The target is a 3'-5' exoribonuclease from Pseudomonadota, an enzyme that trims RNA from its 3' end. The sequence used here may be a single domain of the protein.

Target sequence: MINIFFDCEFTKLQQPLDPEPNEMISIGCISADGKQFYAENATALARSEYFSEFVVETVIPLLQGGEHQMRYADIAKNLRIWIESLDDTLQVGEDGTGQKNVMMWSDAPYFDWQHVEHMFDNYGWPSNLVRKPVALSFPSSIQQTRFFAAVEDAFKTFQPPLRRHHALDDAIANKYGFERATARRY

The site of interest spans helices, loops and a little strand, and mixes aromatic, polar and acidic side chains. The binder is a 64-residue minibinder.

Starting binder sequence: MARPFRVKNQDDFKYALRAIFIELGPPAFDDFAESKGHRPTLDDINEFLAELIERNPDLREALR

Predicted starting complex, target first:
Amino acid sequence: MINIFFDCEFTKLQQPLDPEPNEMISIGCISADGKQFYAENATALARSEYFSEFVVETVIPLLQGGEHQMRYADIAKNLRIWIESLDDTLQVGEDGTGQKNVMMWSDAPYFDWQHVEHMFDNYGWPSNLVRKPVALSFPSSIQQTRFFAAVEDAFKTFQPPLRRHHALDDAIANKYGFERATARRY
Amino acid sequence: MARPFRVKNQDDFKYALRAIFIELGPPAFDDFAESKGHRPTLDDINEFLAELIERNPDLREALR
């Protein structure tokens, strides 16, 4: 099983009767072994006047541009290729299986997953991906508290510093939180 | 009059969800979201949160 931790930034939470669509701004992914994917949605960014004030003030200033910024269709295709490339380390000829062995984890999958679904429904699903998200929720309140504390610790201690509201850095913090919450201890 | 916590953005939402997970457990939000038959709107989330805070003093304190 190959775990990916991911986070999306998006234009707003949808309101009733809202004429402007909720669109993905960026997506960040990190695999359990540290491989990364990061992209910014040039299609949505061309419409910046429809972003919430929070997004304009906190998300937009952290965007990197350049090679990370690409059309929505290209994000979907490149992300699919990246997810499929993770199987090359677990090919069937080596371990006997690999199909549908990748899972994507989010701290808020109800909102983040809609963008993953929309991308892959329109541009093709990775052949190896389980088509459901996994929530970063844990069976005991002790593990759940440990997860959240470790995420905060990642933002305080990582070098270079992780940036809150940056999709890749949020995903990295979540990976660290998962590892701390699930580590075997007494 | 004290101002009740309201979700205005994605950051507020993650903060509220974290508090719900710690104080009440993940099913509290998951069951609400499934009951809607559609993706919850911002108003849906804030109505739910207001009811949850009213019934759960520990959550109210966590979100003060």
């Amino acid at each position: 099983m190959i775990n990916i931790f991911f986070d999306c930034e998006f234009t707003k939470l949808q309101q009733p009767l809202d004429p402007e669509p909720n669109e993905m701004i960026s997506i960040g992914c990190i695999s359990a072994d540290g491989k990364q994917f990061y992209a910014e949605n040039a299609t949505a960014l061309a419409r910046s006047e429809y972003f919430s004030e929070f997004v304009v003030e906190t998300v937009i200033p952290l965007l990197q541009g350049g090679e990370h910024q690409m059309r929505y269709a290209d994000i979907a295709k490149n992300l699919r290729i990246w997810i499929e490339s993770l199987d090359d380390t677990l090919q069937v000829g080596e371990d006997g299986t690999g199909q549908k062995n990748v899972m994507m984890w989010s701290d808020a999958p109800y909102f983040d997953w809609q963008h993953v679904e929309h991308m892959f429904d329109n541009y093709g699903w990775p052949s190896n991906l389980v088509r459901k998200p996994v929530a970063l929720s844990f069976p005991s309140s002790i593990q759940q508290t440990r997860f959240f504390a470790a995420v905060e610790d990642a933002f305080k201690t990582f070098q270079p510093p992780l940036r809150r509201h940056h999709a890749l850095d949020d995903a990295i913090a979540n990976k660290y939180g998962f590892e701390r919450a699930t580590a075997r201890r007494y | 009059m004290a101002r009740p916590f309201r979700v205005k953005n994605q950051d507020d939402f993650k903060y509220a969800l974290r508090a719900i997970f710690i104080e009440l457990g993940p099913p509290a939000f998951d069951d609400f979201a499934e009951s809607k038959g559609h993706r919850p709107t911002l108003d849906d989330i804030n109505e739910f949160l207001a009811e949850l805070i009213e019934r759960n003093p520990d959550l109210r304190e966590a979100l003060r």

All structures and binding effects described here are computed rather than measured, and may be mistaken. Each variant is compared with its parent, the best design up to that point. The starting binder cannot be placed on the target with confidence.

## Variant 1: R18W and P40T

With R18W in binder helix 1 and P40T in a loop, predicted affinity is lower. The first trades a flexible cation for a bulky aromatic ring, and the second frees a backbone that proline restrains. Neither parent nor variant has a reliable binding mode, so contacts cannot explain the loss.

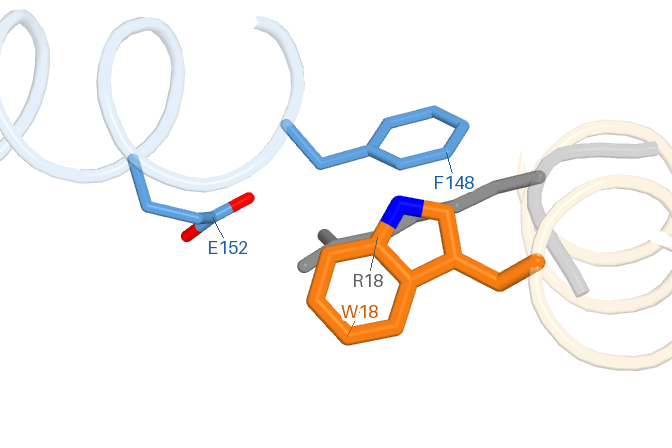
R18W near target Phe148 and Glu152, with the old side chain in gray, the new one in orange and target residues in blue. Here and below, any dashes link polar atoms that lie close in one sampled model; a bond that most other predictions lack is treated as absent in the text.

## Variant 2: I22V, L42D and D43E

Combining I22V in helix 1 with L42D and D43E in helix 3 gives a poorer predicted binder. The mutations shorten one hydrophobic side chain, turn another into an acid and lengthen an existing acid. The binder's placement remains uncertain, and no single change can be blamed.

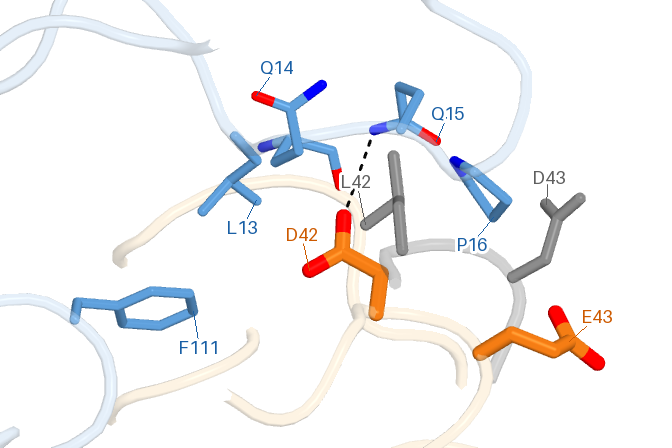
L42D and D43E beside target Leu13, Gln14, Gln15, Pro16 and Phe111.

## Variant 3: N46M

N46M, in helix 3, is predicted to be deleterious. A short polar amide gives way to a longer nonpolar side chain, but with no dependable complex for either design, there is no contact to trace the effect to.

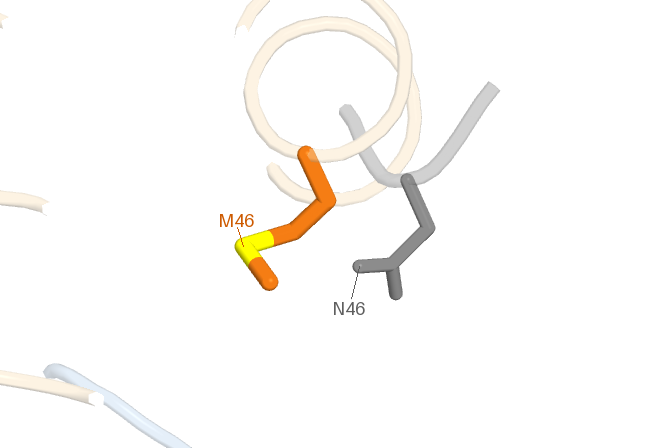
N46M, with the parent laid onto the variant's pose and no target residue near enough to draw.

## Variant 4: R18M

R18M comes out behind in the prediction. Methionine keeps much of the reach of this helix 1 arginine while dropping its charge. That hints at a role for the charged group, though the binding mode is still too uncertain to show one. The starting design remains the parent.

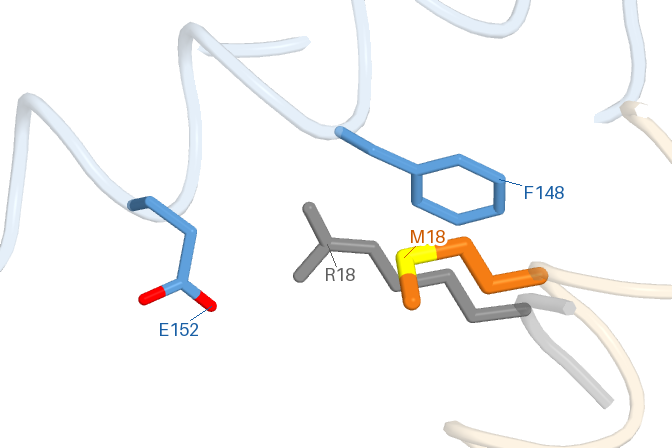
R18M with target Phe148 and Glu152.

## Variant 5: F21L

With F21L in helix 1, predicted binding is improved. The binder now takes a well-defined position, with its Leu21 resting against target Ser137 and Gln144. A plausible reading is that leucine supplies nonpolar contact in a space that suits the larger, rigid phenyl ring poorly. F21L is carried forward.

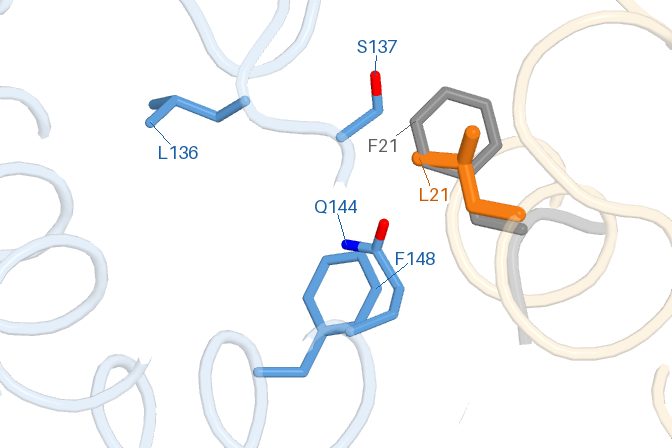
F21L among target Leu136, Ser137, Gln144 and Phe148.

## Variant 6: R18M and D43M

R18M together with D43M makes a far poorer predicted binder. In the parent, binder Arg18 lies against target Phe148, and Asp43 in binder helix 3 meets target Pro16. The variant loses its defined placement. R18M is a suspect, given its earlier result alone, but a contribution from D43M cannot be excluded.

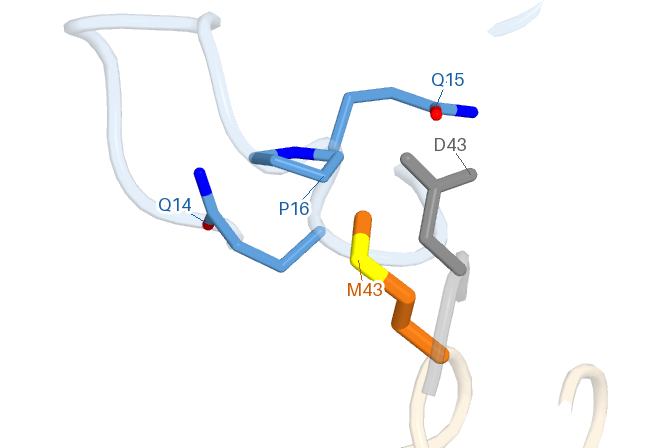
D43M near target Gln14, Gln15 and Pro16, with the variant laid onto the parent's pose.

## Variant 7: R18Y

Predicted affinity is much lower with R18Y. Where the parent holds Arg18 against target Phe148, the variant has no reliable binding mode, even though tyrosine might seem a natural partner for an aromatic ring. Arginine can pair its positive charge with a ring face, and this, or its flexible shape, may be what tyrosine fails to replace.

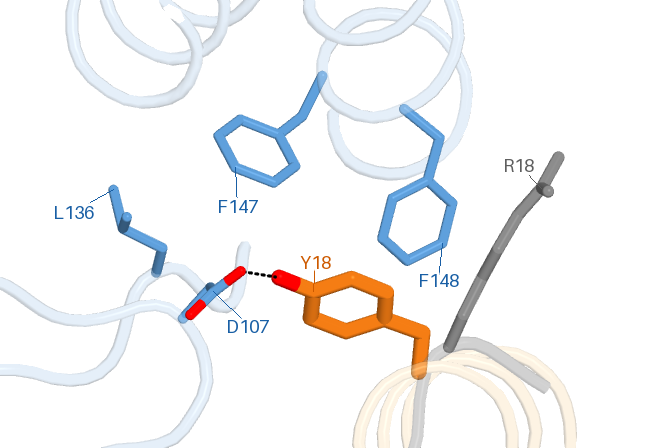
R18Y with target Asp107, Leu136, Phe147 and Phe148.

## Variant 8: F13K, R18F and L21M

The helix 1 mutations F13K, R18F and L21M are predicted to be strongly deleterious together. All alter interface residues: binder Phe13 contacts target Ala108 and Phe111, binder Arg18 contacts target Phe148, and binder Leu21 contacts target Ser137 and Gln144. The variant cannot be placed with confidence. Putting a charge against a nonpolar patch at position 13 could contribute, as could losing the arginine again, but the effects are not separable.

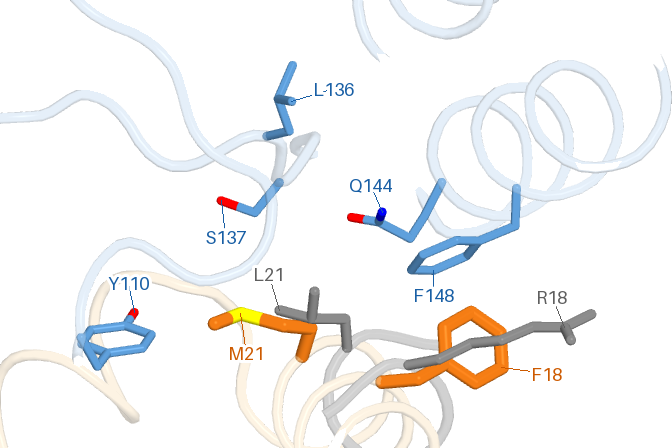
L21M and R18F near target Tyr110, Leu136, Ser137, Gln144 and Phe148, with the variant laid onto the parent's pose.

## Variant 9: F13Y and D43V

The pair F13Y and D43V comes out ahead in the prediction. Binder Tyr13 keeps the aromatic contact with target Phe111 but gives up the one with Ala108. Binder Val43 meets target Pro16 as the aspartate does, and a nonpolar side chain probably suits that ring better than a charged one.

Elsewhere, binder Leu21 now reaches target Phe148, binder Glu34 forms a hydrogen bond to target Tyr110, and binder Phe29 exchanges its contact with target Tyr110 for one with Ala135. Neither mutation can take the credit alone, and both are carried forward.

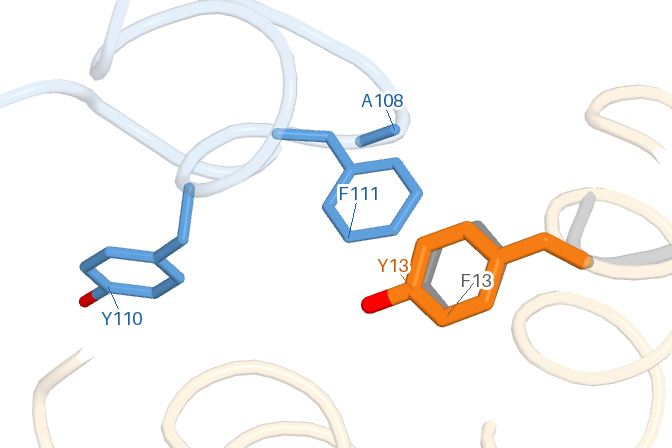
F13Y beside target Ala108, Tyr110 and Phe111.

## Variant 10: I45V

With I45V in helix 3, predicted binding is sharply reduced. Binder Ile45 sits against target Phe111 in the parent, whereas the variant has no settled position on the target. Valine is only one carbon smaller, which suggests that packing here, at the interface or within the binder, is sensitive to lost volume.

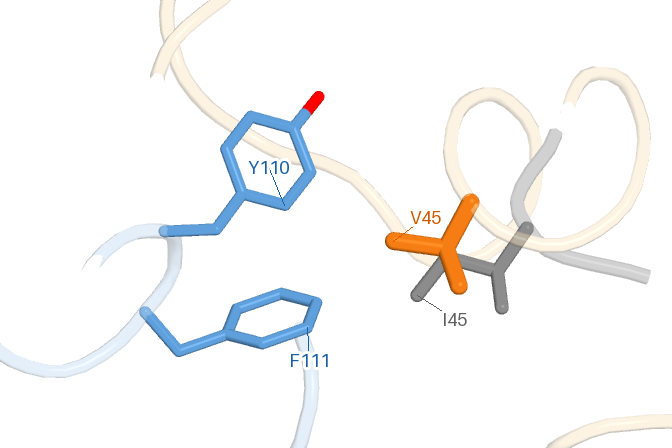
I45V with target Tyr110 and Phe111.

## Variant 11: R39K

R39K, in a binder loop, is predicted to be about neutral. Arg39 leans on target Gln114, while the lysine only grazes it. That contact seems to matter little, and since both residues are positive, the need for the charge goes untested. The parent keeps Arg39.

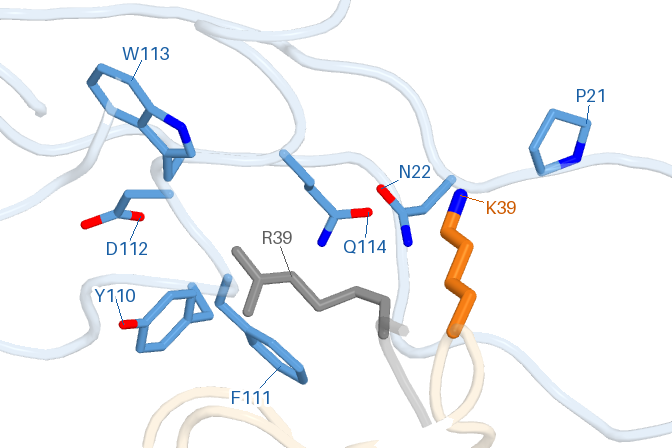
R39K with nearby target residues, including Tyr110, Phe111, Trp113 and Gln114.

## Variant 12: D11H and K14N

D11H and K14N, both in helix 1, leave the variant far behind in the prediction. In the parent, binder Asp11 touches target Phe54 and hydrogen-bonds to target His165. Binder Lys14 forms salt bridges with target Asp7 and Asp107 and lies along Asp107 and Ala108. With both charges replaced, no reliable complex remains. Asparagine is short and neutral, so lost salt bridges are a likely cause, although the change at position 11 may matter too.

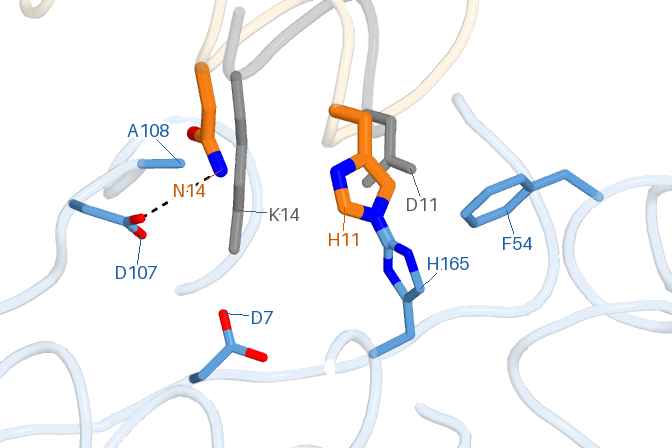
K14N and D11H among target Asp7, Phe54, Asp107, Ala108 and His165.

## Variant 13: I22L

Predicted affinity is higher with I22L, in helix 1. Binder Ile22 contacts target Phe148, and leucine keeps that contact while also reaching target Gln144. Moving the branch point away from the backbone probably fits this target helix better, and leucine's greater preference for helices may help. I22L joins the parent.

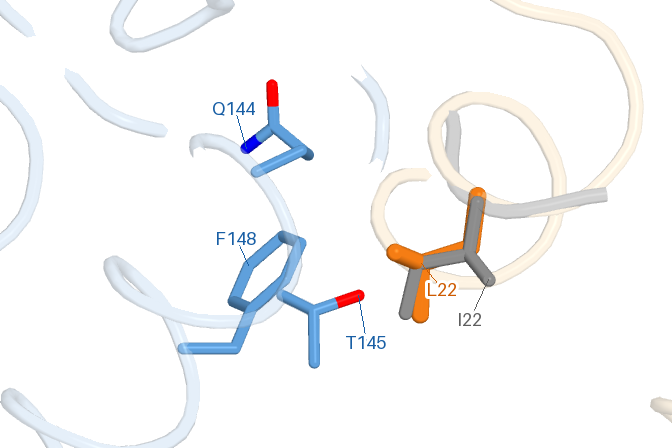
I22L against target Gln144, Thr145 and Phe148.

## Variant 14: I45V

Made in the updated parent, I45V again yields a much poorer predicted binder. Here binder Ile45 has no consistent target contact, while Val45 brushes target Phe111 and binder Tyr13 gains a contact with target Ala108. These changes do not explain so large a loss. Both I45V results would fit a role for isoleucine in supporting the binder's own fold, though that is only an inference.

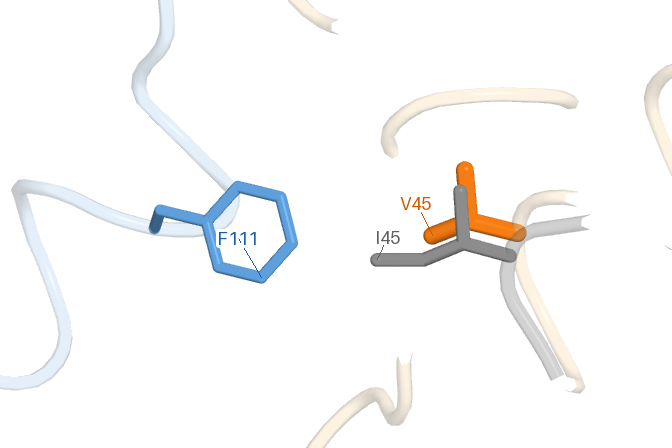
I45V beside target Phe111.

## Variant 15: L42P

L42P, in helix 3, is predicted to be highly deleterious. Binder Leu42 nestles against target Leu13 and Gln15, and its backbone hydrogen-bonds to that of target Gln14. With proline, the binder's placement becomes uncertain. Proline has less reach and no backbone amide hydrogen, so it probably cannot hold this target loop in the way the parent's pose requires.

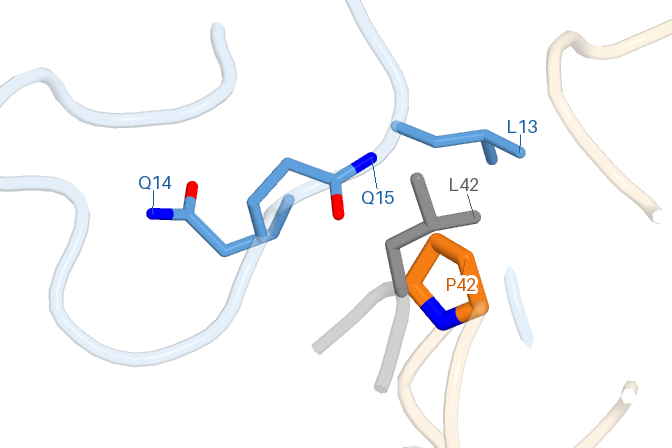
L42P with target Leu13, Gln14 and Gln15.

## Variant 16: L17Q, L42P and N46M

Together, L17Q in helix 1 and L42P and N46M in helix 3 are predicted to be beneficial. The binder shifts on the target. Its Leu17 touches target Ala108 in the parent, whereas Gln17 hydrogen-bonds to the backbone of target Asp107. Binder Pro42 gives up leucine's interactions and settles against target Gln14 and Phe111. Binder Met46 spans target Gln15, Pro16 and Phe111, where asparagine has no lasting contact.

In the shifted pose, binder Pro26 gains target Ser137, Phe138 and Pro139. Binder Lys14 loses target Ala108, and binder Phe29 loses target Pro109 and Ala135.

L42P and N46M are each unfavorable alone, the latter in the starting design, so their value appears to depend on context. The new pose may offer them surfaces that were out of reach, but no mutation is isolated as the cause. All three are kept.

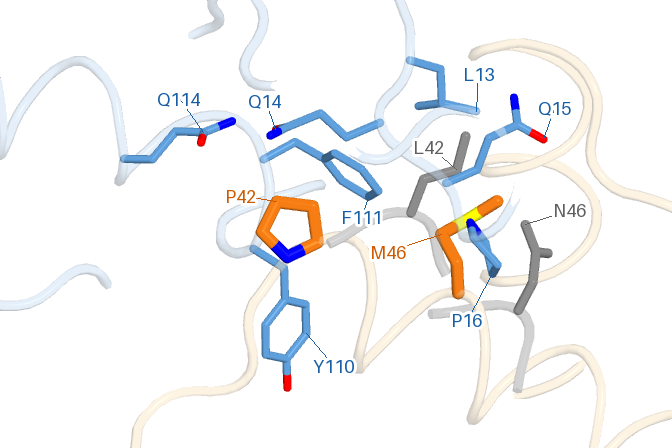
L42P and N46M near target Gln14, Gln15, Pro16 and Phe111, with the parent laid onto the variant's pose.

## The resulting design

Variant 16 is the best design overall. It carries F13Y, L17Q, F21L, I22L, L42P, D43V and N46M, has a confidently modelled interface, and is a far better predicted binder than the starting design.

Final binder sequence: MARPFRVKNQDDYKYAQRAILLELGPPAFDDFAESKGHRPTPVDIMEFLAELIERNPDLREALR

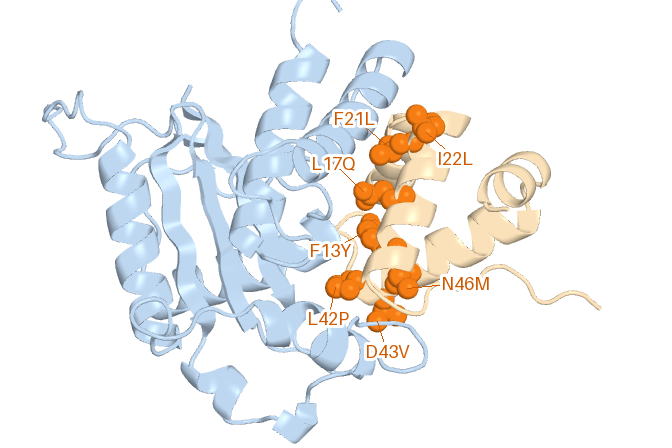
The whole final complex, with the target in pale blue, the binder in pale orange and side chains that differ from the start as orange spheres.

## What this target wants from a binder

The predictions favor a helix 1 that presents charged and polar groups early and leucines late. Binder Asp11 faces target Phe54 and His165, while binder Lys14 and Gln17 engage the charge and backbone of target Asp107. An aromatic residue at binder position 13 meets target Phe111. Further along, binder Arg18, Leu21 and Leu22 gather around target Phe148, and both leucines also reach target Gln144. Single mutations support each of these last three choices.

On helix 3, the predictions favor nonpolar side chains. Binder Pro42, Val43, Ile45 and Met46 together cover the target loop around Pro16 and the rings of target Tyr110 and Phe111, although the proline, valine and methionine are supported only as parts of combinations. Between these helices, binder Pro26 rests on target Ser137 to Pro139, and binder Arg39 contacts target Trp113 and forms a salt bridge with target Glu117. Lysine is tolerated at position 39 in the earlier pose.

The predictions argue against replacing binder Arg18 with methionine or an aromatic residue, removing the charges at positions 11 and 14 together, keeping phenylalanine at 21, shortening Ile45 to valine, or introducing Pro42 without its accompanying mutations.